The surface in question belongs to immunity protein 42 of a polymorphic toxin system from Rhizobium. It is made mostly of loops, one of them rich in aspartate and glycine, bordered by short stretches of helix and strand that carry several aromatic side chains. The binder is a helical miniprotein of 94 residues. Every structure and binding outcome here comes from a prediction model, and none from experiment.

Target sequence: MIFGNKEHFAIESGVSKFLKSKNQMAIGFFNIYINSFQYGVRKEDASILGSSYYEVKNRIKDTGKHGFSKLLSAAEIIHIFQYESYGIGSRVDDLIAHQDGKLLQEIIDNKIVWAPDGDAAFDDGGHVFQIDEGKMVRIIGFINDIPAKNTSEIRIEAVKFYKILQDWSDFFYKDWDRNH

Starting binder: MKTLKLKKKDLKEAEKILAEGKMGERLKRILKQLKKRDTKKQRRKYIMYRLRKVGEQYKKFGPPPTKKEQKENLKEAKKIAKEYGVDLDKVDDD

Here is the predicted structure of the unmutated complex.
Amino acid sequence: MIFGNKEHFAIESGVSKFLKSKNQMAIGFFNIYINSFQYGVRKEDASILGSSYYEVKNRIKDTGKHGFSKLLSAAEIIHIFQYESYGIGSRVDDLIAHQDGKLLQEIIDNKIVWAPDGDAAFDDGGHVFQIDEGKMVRIIGFINDIPAKNTSEIRIEAVKFYKILQDWSDFFYKDWDRNH
Amino acid sequence: MKTLKLKKKDLKEAEKILAEGKMGERLKRILKQLKKRDTKKQRRKYIMYRLRKVGEQYKKFGPPPTKKEQKENLKEAKKIAKEYGVDLDKVDDD
């Protein structure tokens, strides 16, 4: 079940077992594709897909609110997140030196971290950031290594991005509703 | 091998979160990422960030555990953590 274009931006899910709970919904996998790179664990039991579903629903609900106050490269945003959240990297970076966690707090408050953010589908270290930029949405993916691996980035029209999310969530909900 | 211990406030918070749901293989996956951190402080920040996010999901999506389940969940989590070099039975007083 694929929505979007894997060579640009796509969401893919697979269901191994439907669950009766509307909060849990299914066991399966949830993957995000950015420039042909796959983020997320590809296993039959990677996740409880309710978590992926409601995260997508919440991102749609908060359309336009996932902004970031600084104009930074993907590498700079990843560095801020890794240093402030995970303690990776150097303090000598002037960008971080006097922030005292304020940039990380903005990343958290604006829900820029789409993955992993508690979703077991991404426990292998895959990270996906979403930044709303008005008419465009910026999506950054990486594996949380030292240094970051498989970093990818796209900008996609906000209308197209949120349609992909909406179409996936509608399809997944109907699929669950028929089969639980 | 240097075993990671948590400060008192963090340990209490971690125990509360780990009791709220069965972590199992998920905790192992999270803890494997600790080896990529250079300092004790960095490892503490990482584990607490991940646990807080997991705790938020348990509150939203999981059935609430019974008191018996809470004790069993925490016991299992401490066993797994010890296997990965994290001691949840001792406070870091340093």

Each mutant is built on the template, the best design so far, and compared with it. Mutations are always in the binder. The starting design is the first template, and the model cannot place it reliably on the target.

The first mutant changes arginine 29 to tyrosine in helix 2 and phenylalanine 61 to arginine in helix 3. Per the model, binding moves downward. An aromatic ring and a positive charge in effect trade places, but neither design docks convincingly, so contacts offer no explanation.

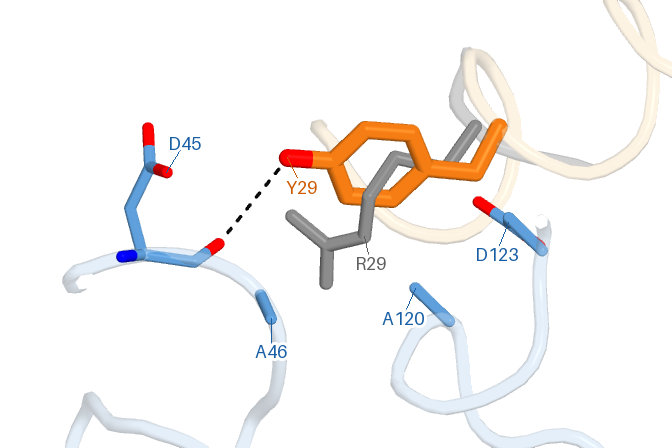
Arginine 29 to tyrosine near target Asp45 and Asp123, with the old binder laid onto the new pose; in the close-ups the old side chain is gray, the new one orange and the target's residues blue. These views use one predicted model apiece and draw its polar contacts as dashes; a bond that most other predictions lack is treated as absent in the text.

With arginine 50 to asparagine and phenylalanine 61 to glutamate, both in helix 3, the binder is expected to bind less tightly. The pair makes the binder more negative, which may suit an acidic surface poorly, though its position remains uncertain.

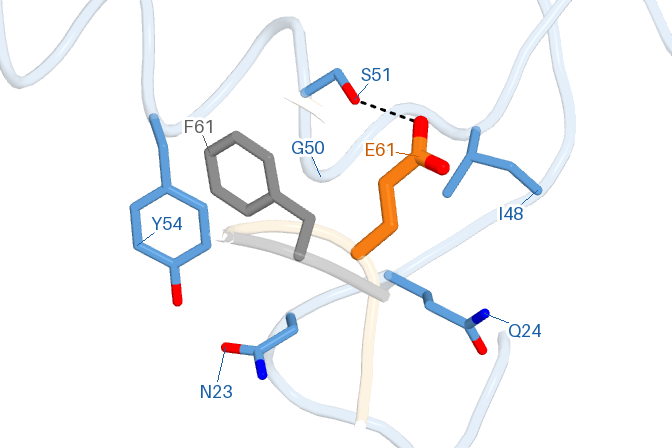
Phenylalanine 61 to glutamate, with target Asn23, Ile48 and Tyr54.

Lysine 45 to valine with arginine 50 to tyrosine produces weaker predicted binding. Helix 3 gives up two positive charges for more hydrophobic groups, and no dependable pose emerges.

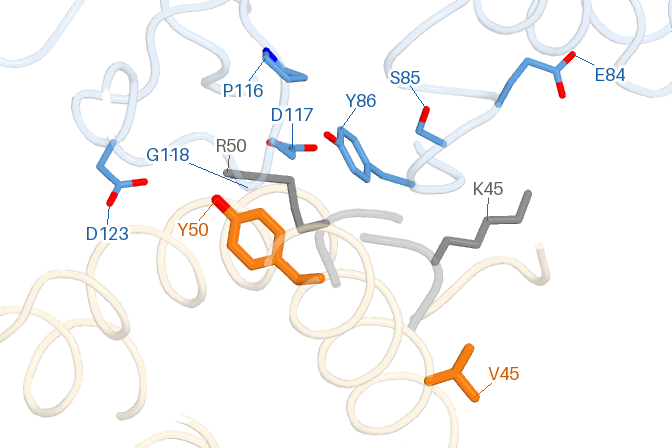
Arginine 50 to tyrosine and lysine 45 to valine, with target Tyr86, Asp117 and Asp123.

After lysine 45 to serine and glutamine 57 to proline, modelled binding goes down. Proline lacks the amide hydrogen that a helix needs and could disturb helix 3, but with the complex unresolved that is only a guess.

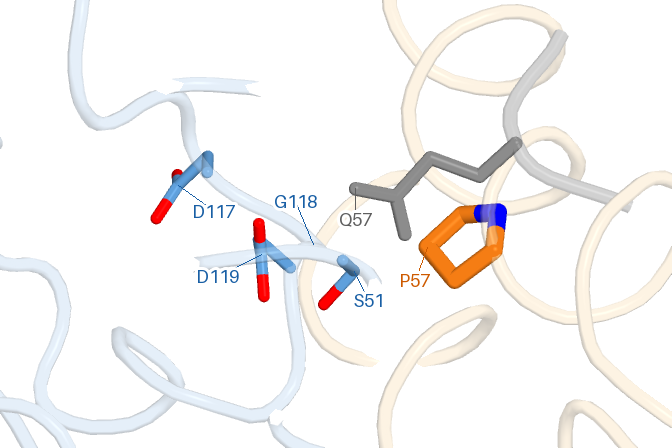
Glutamine 57 to proline, with target Ser51, Asp117 and Gly118.

With arginine 26 to valine, tyrosine 46 to leucine, tyrosine 49 to phenylalanine and arginine 50 to lysine, the binder is expected to hold less tightly. It loses guanidinium and hydroxyl groups that could make hydrogen bonds, but there is still no trustworthy interface to inspect.

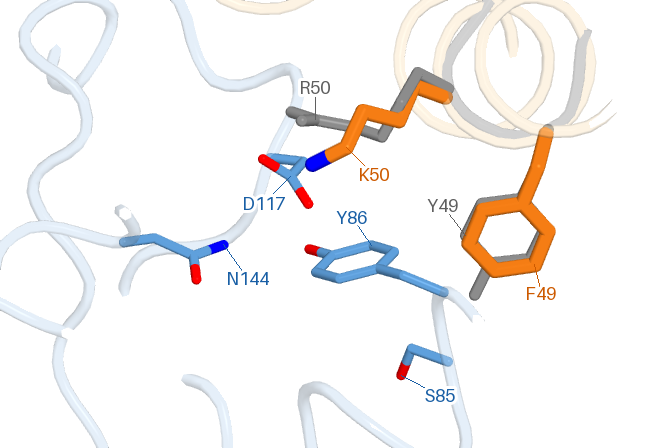
Arginine 50 to lysine and tyrosine 49 to phenylalanine near target Tyr86 and Asp117, with the old binder laid onto the new pose.

Glutamine 42 to valine with lysine 53 to tyrosine gives weaker computed binding. Both remove polar side chains from helix 3, and the placement stays too uncertain to say which matters.

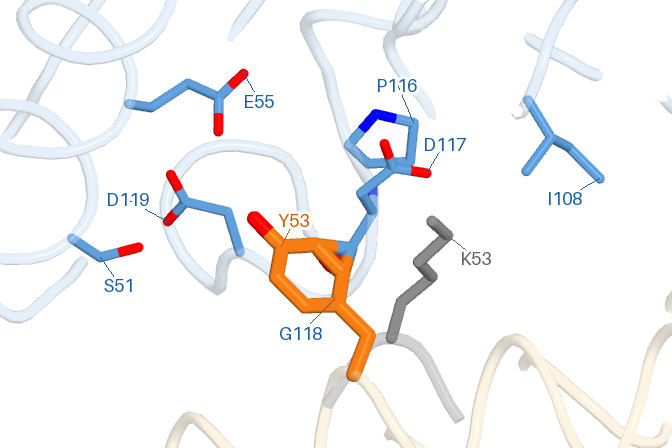
Lysine 53 to tyrosine, with target Glu55, Pro116 and Asp117.

Per the model, glutamate 25 to aspartate with valine 54 to alanine moves binding neither clearly up nor down. Each shortens a side chain while keeping its character. The binder still finds no settled position, and the starting design remains the template.

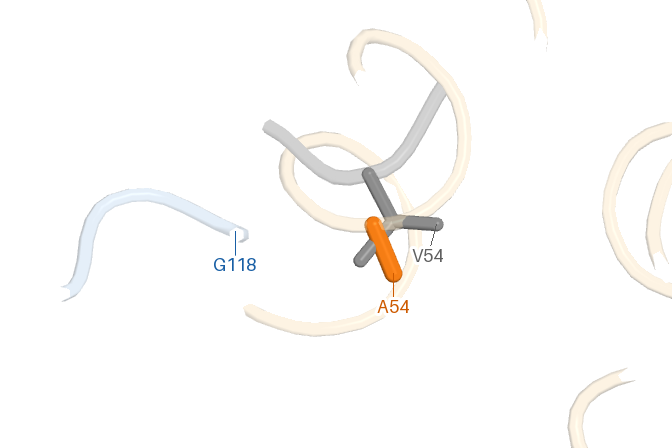
Valine 54 to alanine, with target Gly118.

With glycine 62 to phenylalanine, in the loop after helix 3, the binder is expected to bind far more tightly. The model now docks it with confidence, the new ring resting against target Ile48. Next door, binder Phe61 lies among target Asn23, Gly50, Ser51 and Tyr54, and its backbone hydrogen-bonds to target Gln24. Glycine offers no side chain to bury and leaves a loop flexible, so the ring plausibly adds a hydrophobic anchor while restraining the backbone. This single mutation accounts for the gain, and the mutant becomes the template.

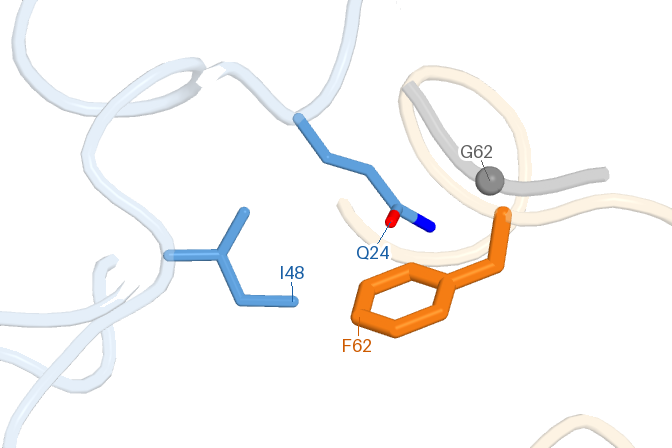
Glycine 62 to phenylalanine, with target Gln24 and Ile48.

Arginine 26 to phenylalanine, arginine 29 to lysine, isoleucine 30 to arginine and glutamine 33 to aspartate together produce much weaker predicted binding. In the template, these helix 2 residues face the target's acidic loop. Arg26 forms a salt bridge with target Asp123 and a hydrogen bond to the backbone of Gly118, while Arg29 pairs with target Asp45. Ile30 leans on target Asp123, and Gln33 hydrogen-bonds to the backbone of Asp124. With all four replaced the defined pose disappears, and no one mutation can be blamed.

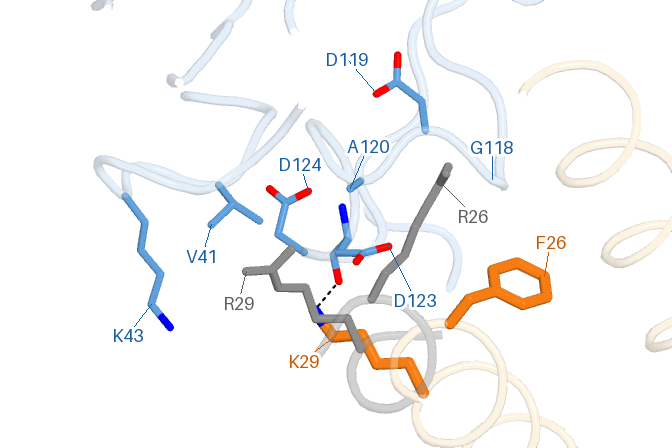
Arginine 29 to lysine and arginine 26 to phenylalanine, with target Val41, Gly118 and Asp123.

After arginine 29 to glycine, isoleucine 30 to leucine, tyrosine 49 to histidine and phenylalanine 61 to tryptophan, modelled binding falls steeply. The docking becomes unreliable again. Glycine cannot reach target Asp45, histidine offers target Tyr86 a smaller and more polar ring, and tryptophan may be too bulky for the niche that holds Phe61. Any of these could contribute.

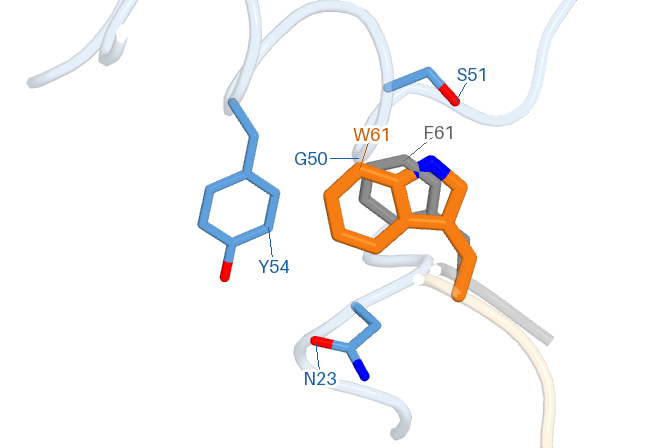
Phenylalanine 61 to tryptophan, with target Asn23, Gly50, Ser51 and Tyr54.

With valine 54 to proline, the binder is expected to bind less tightly. Valine only grazes target Gly118 and proline sits more firmly against it, but the whole binder shifts. Its Arg29 gains contacts with target Asp124 and Asp145, while its Gln33 loses the hydrogen bond to Asp124 and its Lys36 leaves Asp145. Since alanine seemed tolerated here, the likely trouble is proline's strain on helix 3.

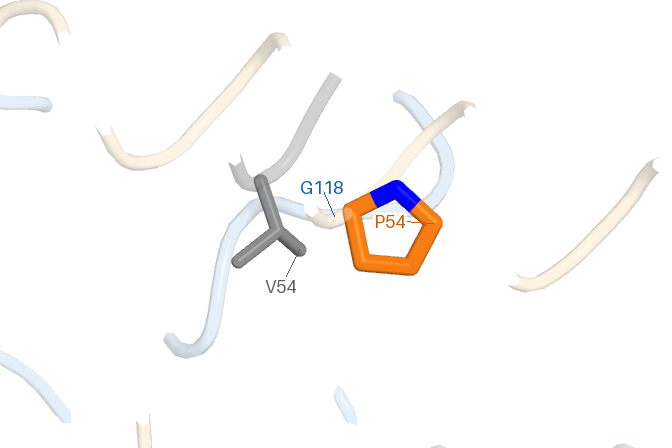
Valine 54 to proline, with target Gly118.

Arginine 26 to glutamine, isoleucine 30 to alanine, glutamine 33 to serine and lysine 53 to arginine yield far weaker computed binding. Glutamine cannot form a salt bridge with target Asp123, and alanine and serine may be too short to reach the acidic loop. Position 53, which lay against target Asp117, keeps its charge, yet the model can no longer seat the binder.

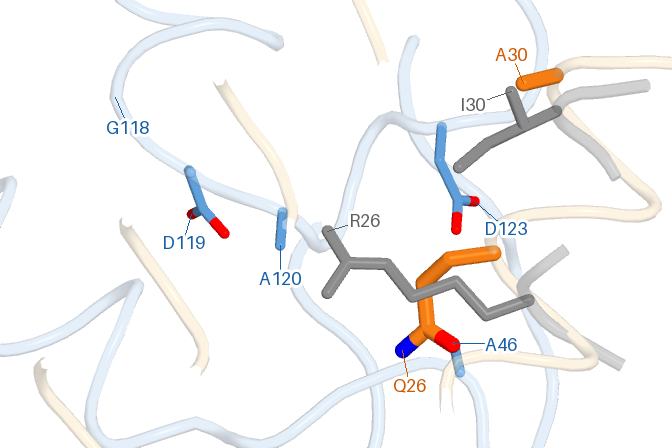
Arginine 26 to glutamine and isoleucine 30 to alanine, with target Gly118, Ala120 and Asp123.

Per the model, arginine 26 to phenylalanine, arginine 29 to asparagine, glutamine 42 to serine and lysine 53 to glycine send binding sharply downward. The positive charges that faced target Asp123, Asp45 and Asp117 all go, as does the amide that reached the backbone of target Gly87. Lost charge complementarity is a reasonable reading of why no firm pose survives.

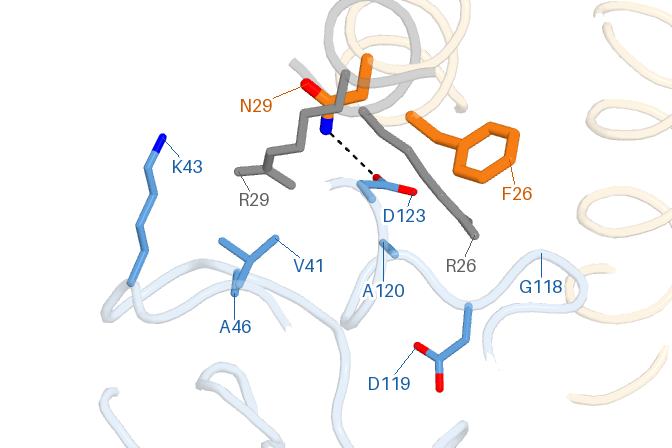
Arginine 26 to phenylalanine and arginine 29 to asparagine, with target Val41, Ala120 and Asp123.

With arginine 26 to tyrosine and glutamine 33 to arginine, the binder is expected to bind much less tightly. Net charge is unchanged, yet the docking comes undone, which suggests that the position of the charge on helix 2 matters. Every replacement of Arg26 in this template has cost the pose, although always alongside other mutations.

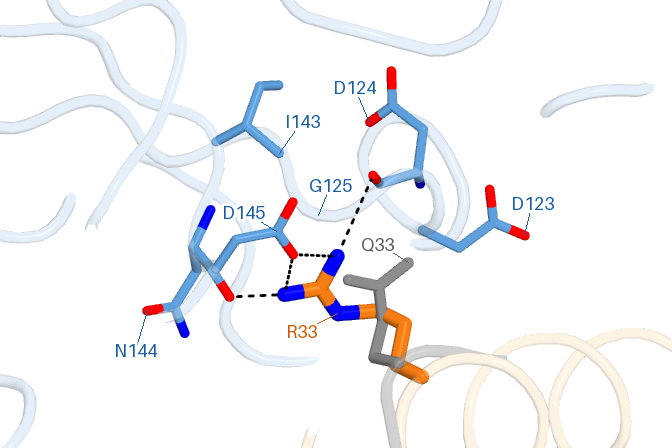
Glutamine 33 to arginine, with target Asp123, Asp124 and Asp145.

Glutamine 33 to aspartate, glutamine 42 to glutamate, tyrosine 46 to phenylalanine and glutamine 57 to serine produce weaker predicted binding. The binder stays docked, but Asp33 gives up the hydrogen bond to target Asp124 and sits near the like charge of target Asp145. Glu42, unable to donate a hydrogen bond as glutamine did, lets go of target Gly87 and Ile88. Phe46 still meets target Tyr86, and Ser57 adds a hydrogen bond to the backbone of target Gly118, so the new acids are the likelier cause.

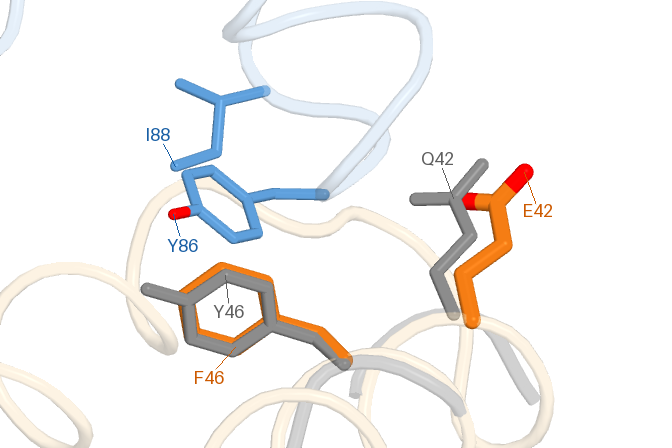
Glutamine 42 to glutamate and tyrosine 46 to phenylalanine near target Tyr86 and Ile88, with the old binder laid onto the new pose.

After lysine 45 to leucine, modelled binding moves downward. Leucine lies against target Tyr86 as lysine did. Elsewhere, binder Arg29 gains a salt bridge to target Asp123, while binder Arg26 and Lys36 lose packing against Asp123 and Asp145. Valine and serine at position 45 also appeared in poorer mutants, so the positive charge may be useful beside target Glu84.

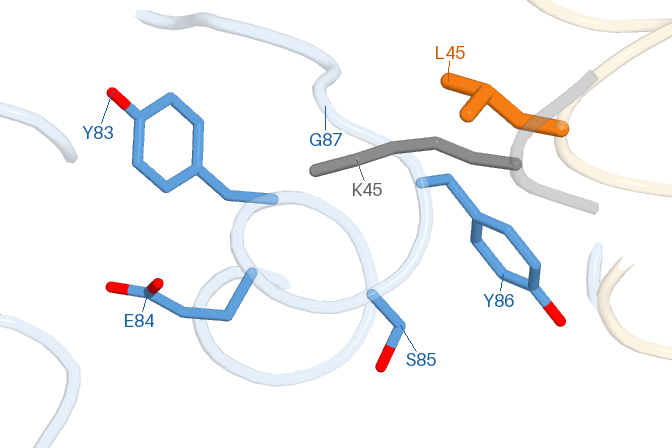
Lysine 45 to leucine, with target Glu84, Ser85 and Tyr86.

With lysine 28 to glutamate, arginine 37 to isoleucine, valine 54 to alanine and aspartate 93 to lysine, the binder is expected to bind more tightly. Loop residue 37 trades a hydrogen bond to the backbone of target Asn144 for hydrophobic contact with target Ile88, while the other three new side chains make no lasting contact. Binder Arg29 gains a hydrogen bond to the backbone of target Ala46, although binder Glu25 now sits close to the like charge of target Asp45. The isoleucine pairing is an appealing explanation, but no mutant isolates it. All four mutations pass into the template.

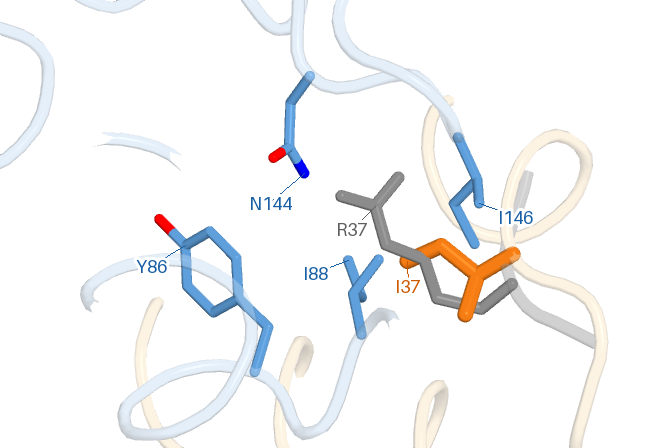
Arginine 37 to isoleucine, with target Tyr86, Ile88, Asn144 and Ile146.

Leucine 11 to valine in helix 1, with lysine 79 to glutamate in helix 4, gives tighter predicted binding. Neither position touches the target consistently, before or after. At the interface, binder Arg29 forms a salt bridge with target Asp45 and binder Arg50 hydrogen-bonds to the backbone of target Phe122, while binder Gln57 loses a hydrogen bond to the backbone of Asp117. The effect is presumably indirect, and the contacts do not show how it arises. Both mutations are kept.

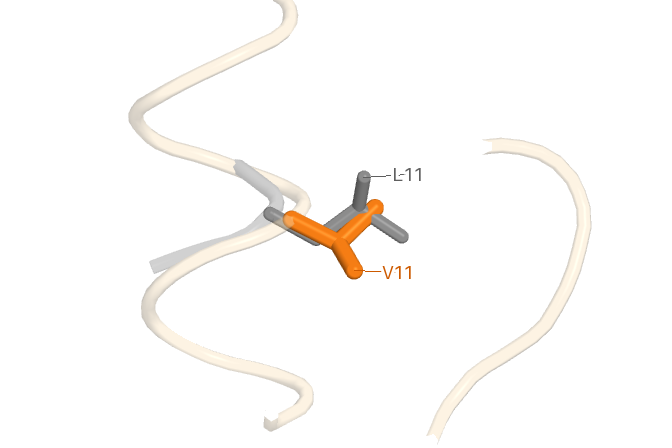
Leucine 11 to valine, with no target residue close enough to be drawn.

That mutant is the best design of the run, confidently docked and predicted to bind far more tightly than the start. It carries Val11, Glu28, Ile37, Ala54, Phe62, Glu79 and Lys93.

Final binder: MKTLKLKKKDVKEAEKILAEGKMGERLERILKQLKKIDTKKQRRKYIMYRLRKAGEQYKKFFPPPTKKEQKENLKEAKEIAKEYGVDLDKVDKD

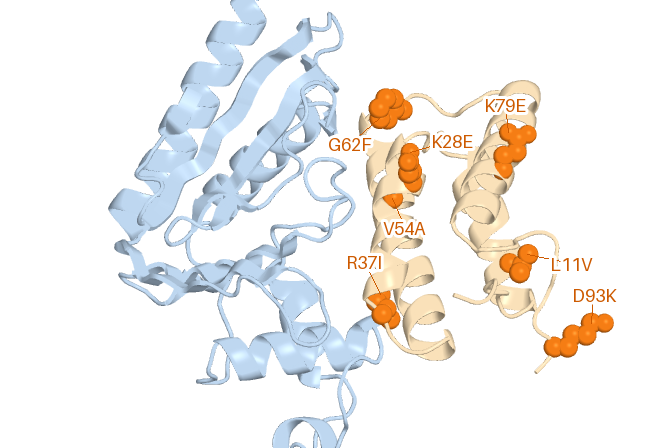
The whole final complex, with the target pale blue, the binder pale orange and the side chains that differ from the start as orange spheres.

On this target, the predictions favor an aromatic anchor combined with well-placed positive charge. The anchor is phenylalanine at binder positions 61 and 62, around target Ile48, with Phe62 the only gain traced to a single mutation. The charge comes from binder Arg26 and Arg50 at target Asp123, Arg29 at Asp45 and Lys53 at Asp117. Binder Lys45, Tyr46 and Tyr49 gather around target Tyr86, and neutral amides at 33 and 42 hydrogen-bond to the target backbone at Asp124 and Gly87. Isoleucine at 37 is compatible with the interface, though its contact with target Ile88 is not a steady feature of the final complex.

The predictions argue against proline within helix 3 and leucine in place of Lys45. Less directly, since these changes came in combinations, they disfavor acids at 33 and 42 and the replacement of Arg26, Arg29 or Phe61.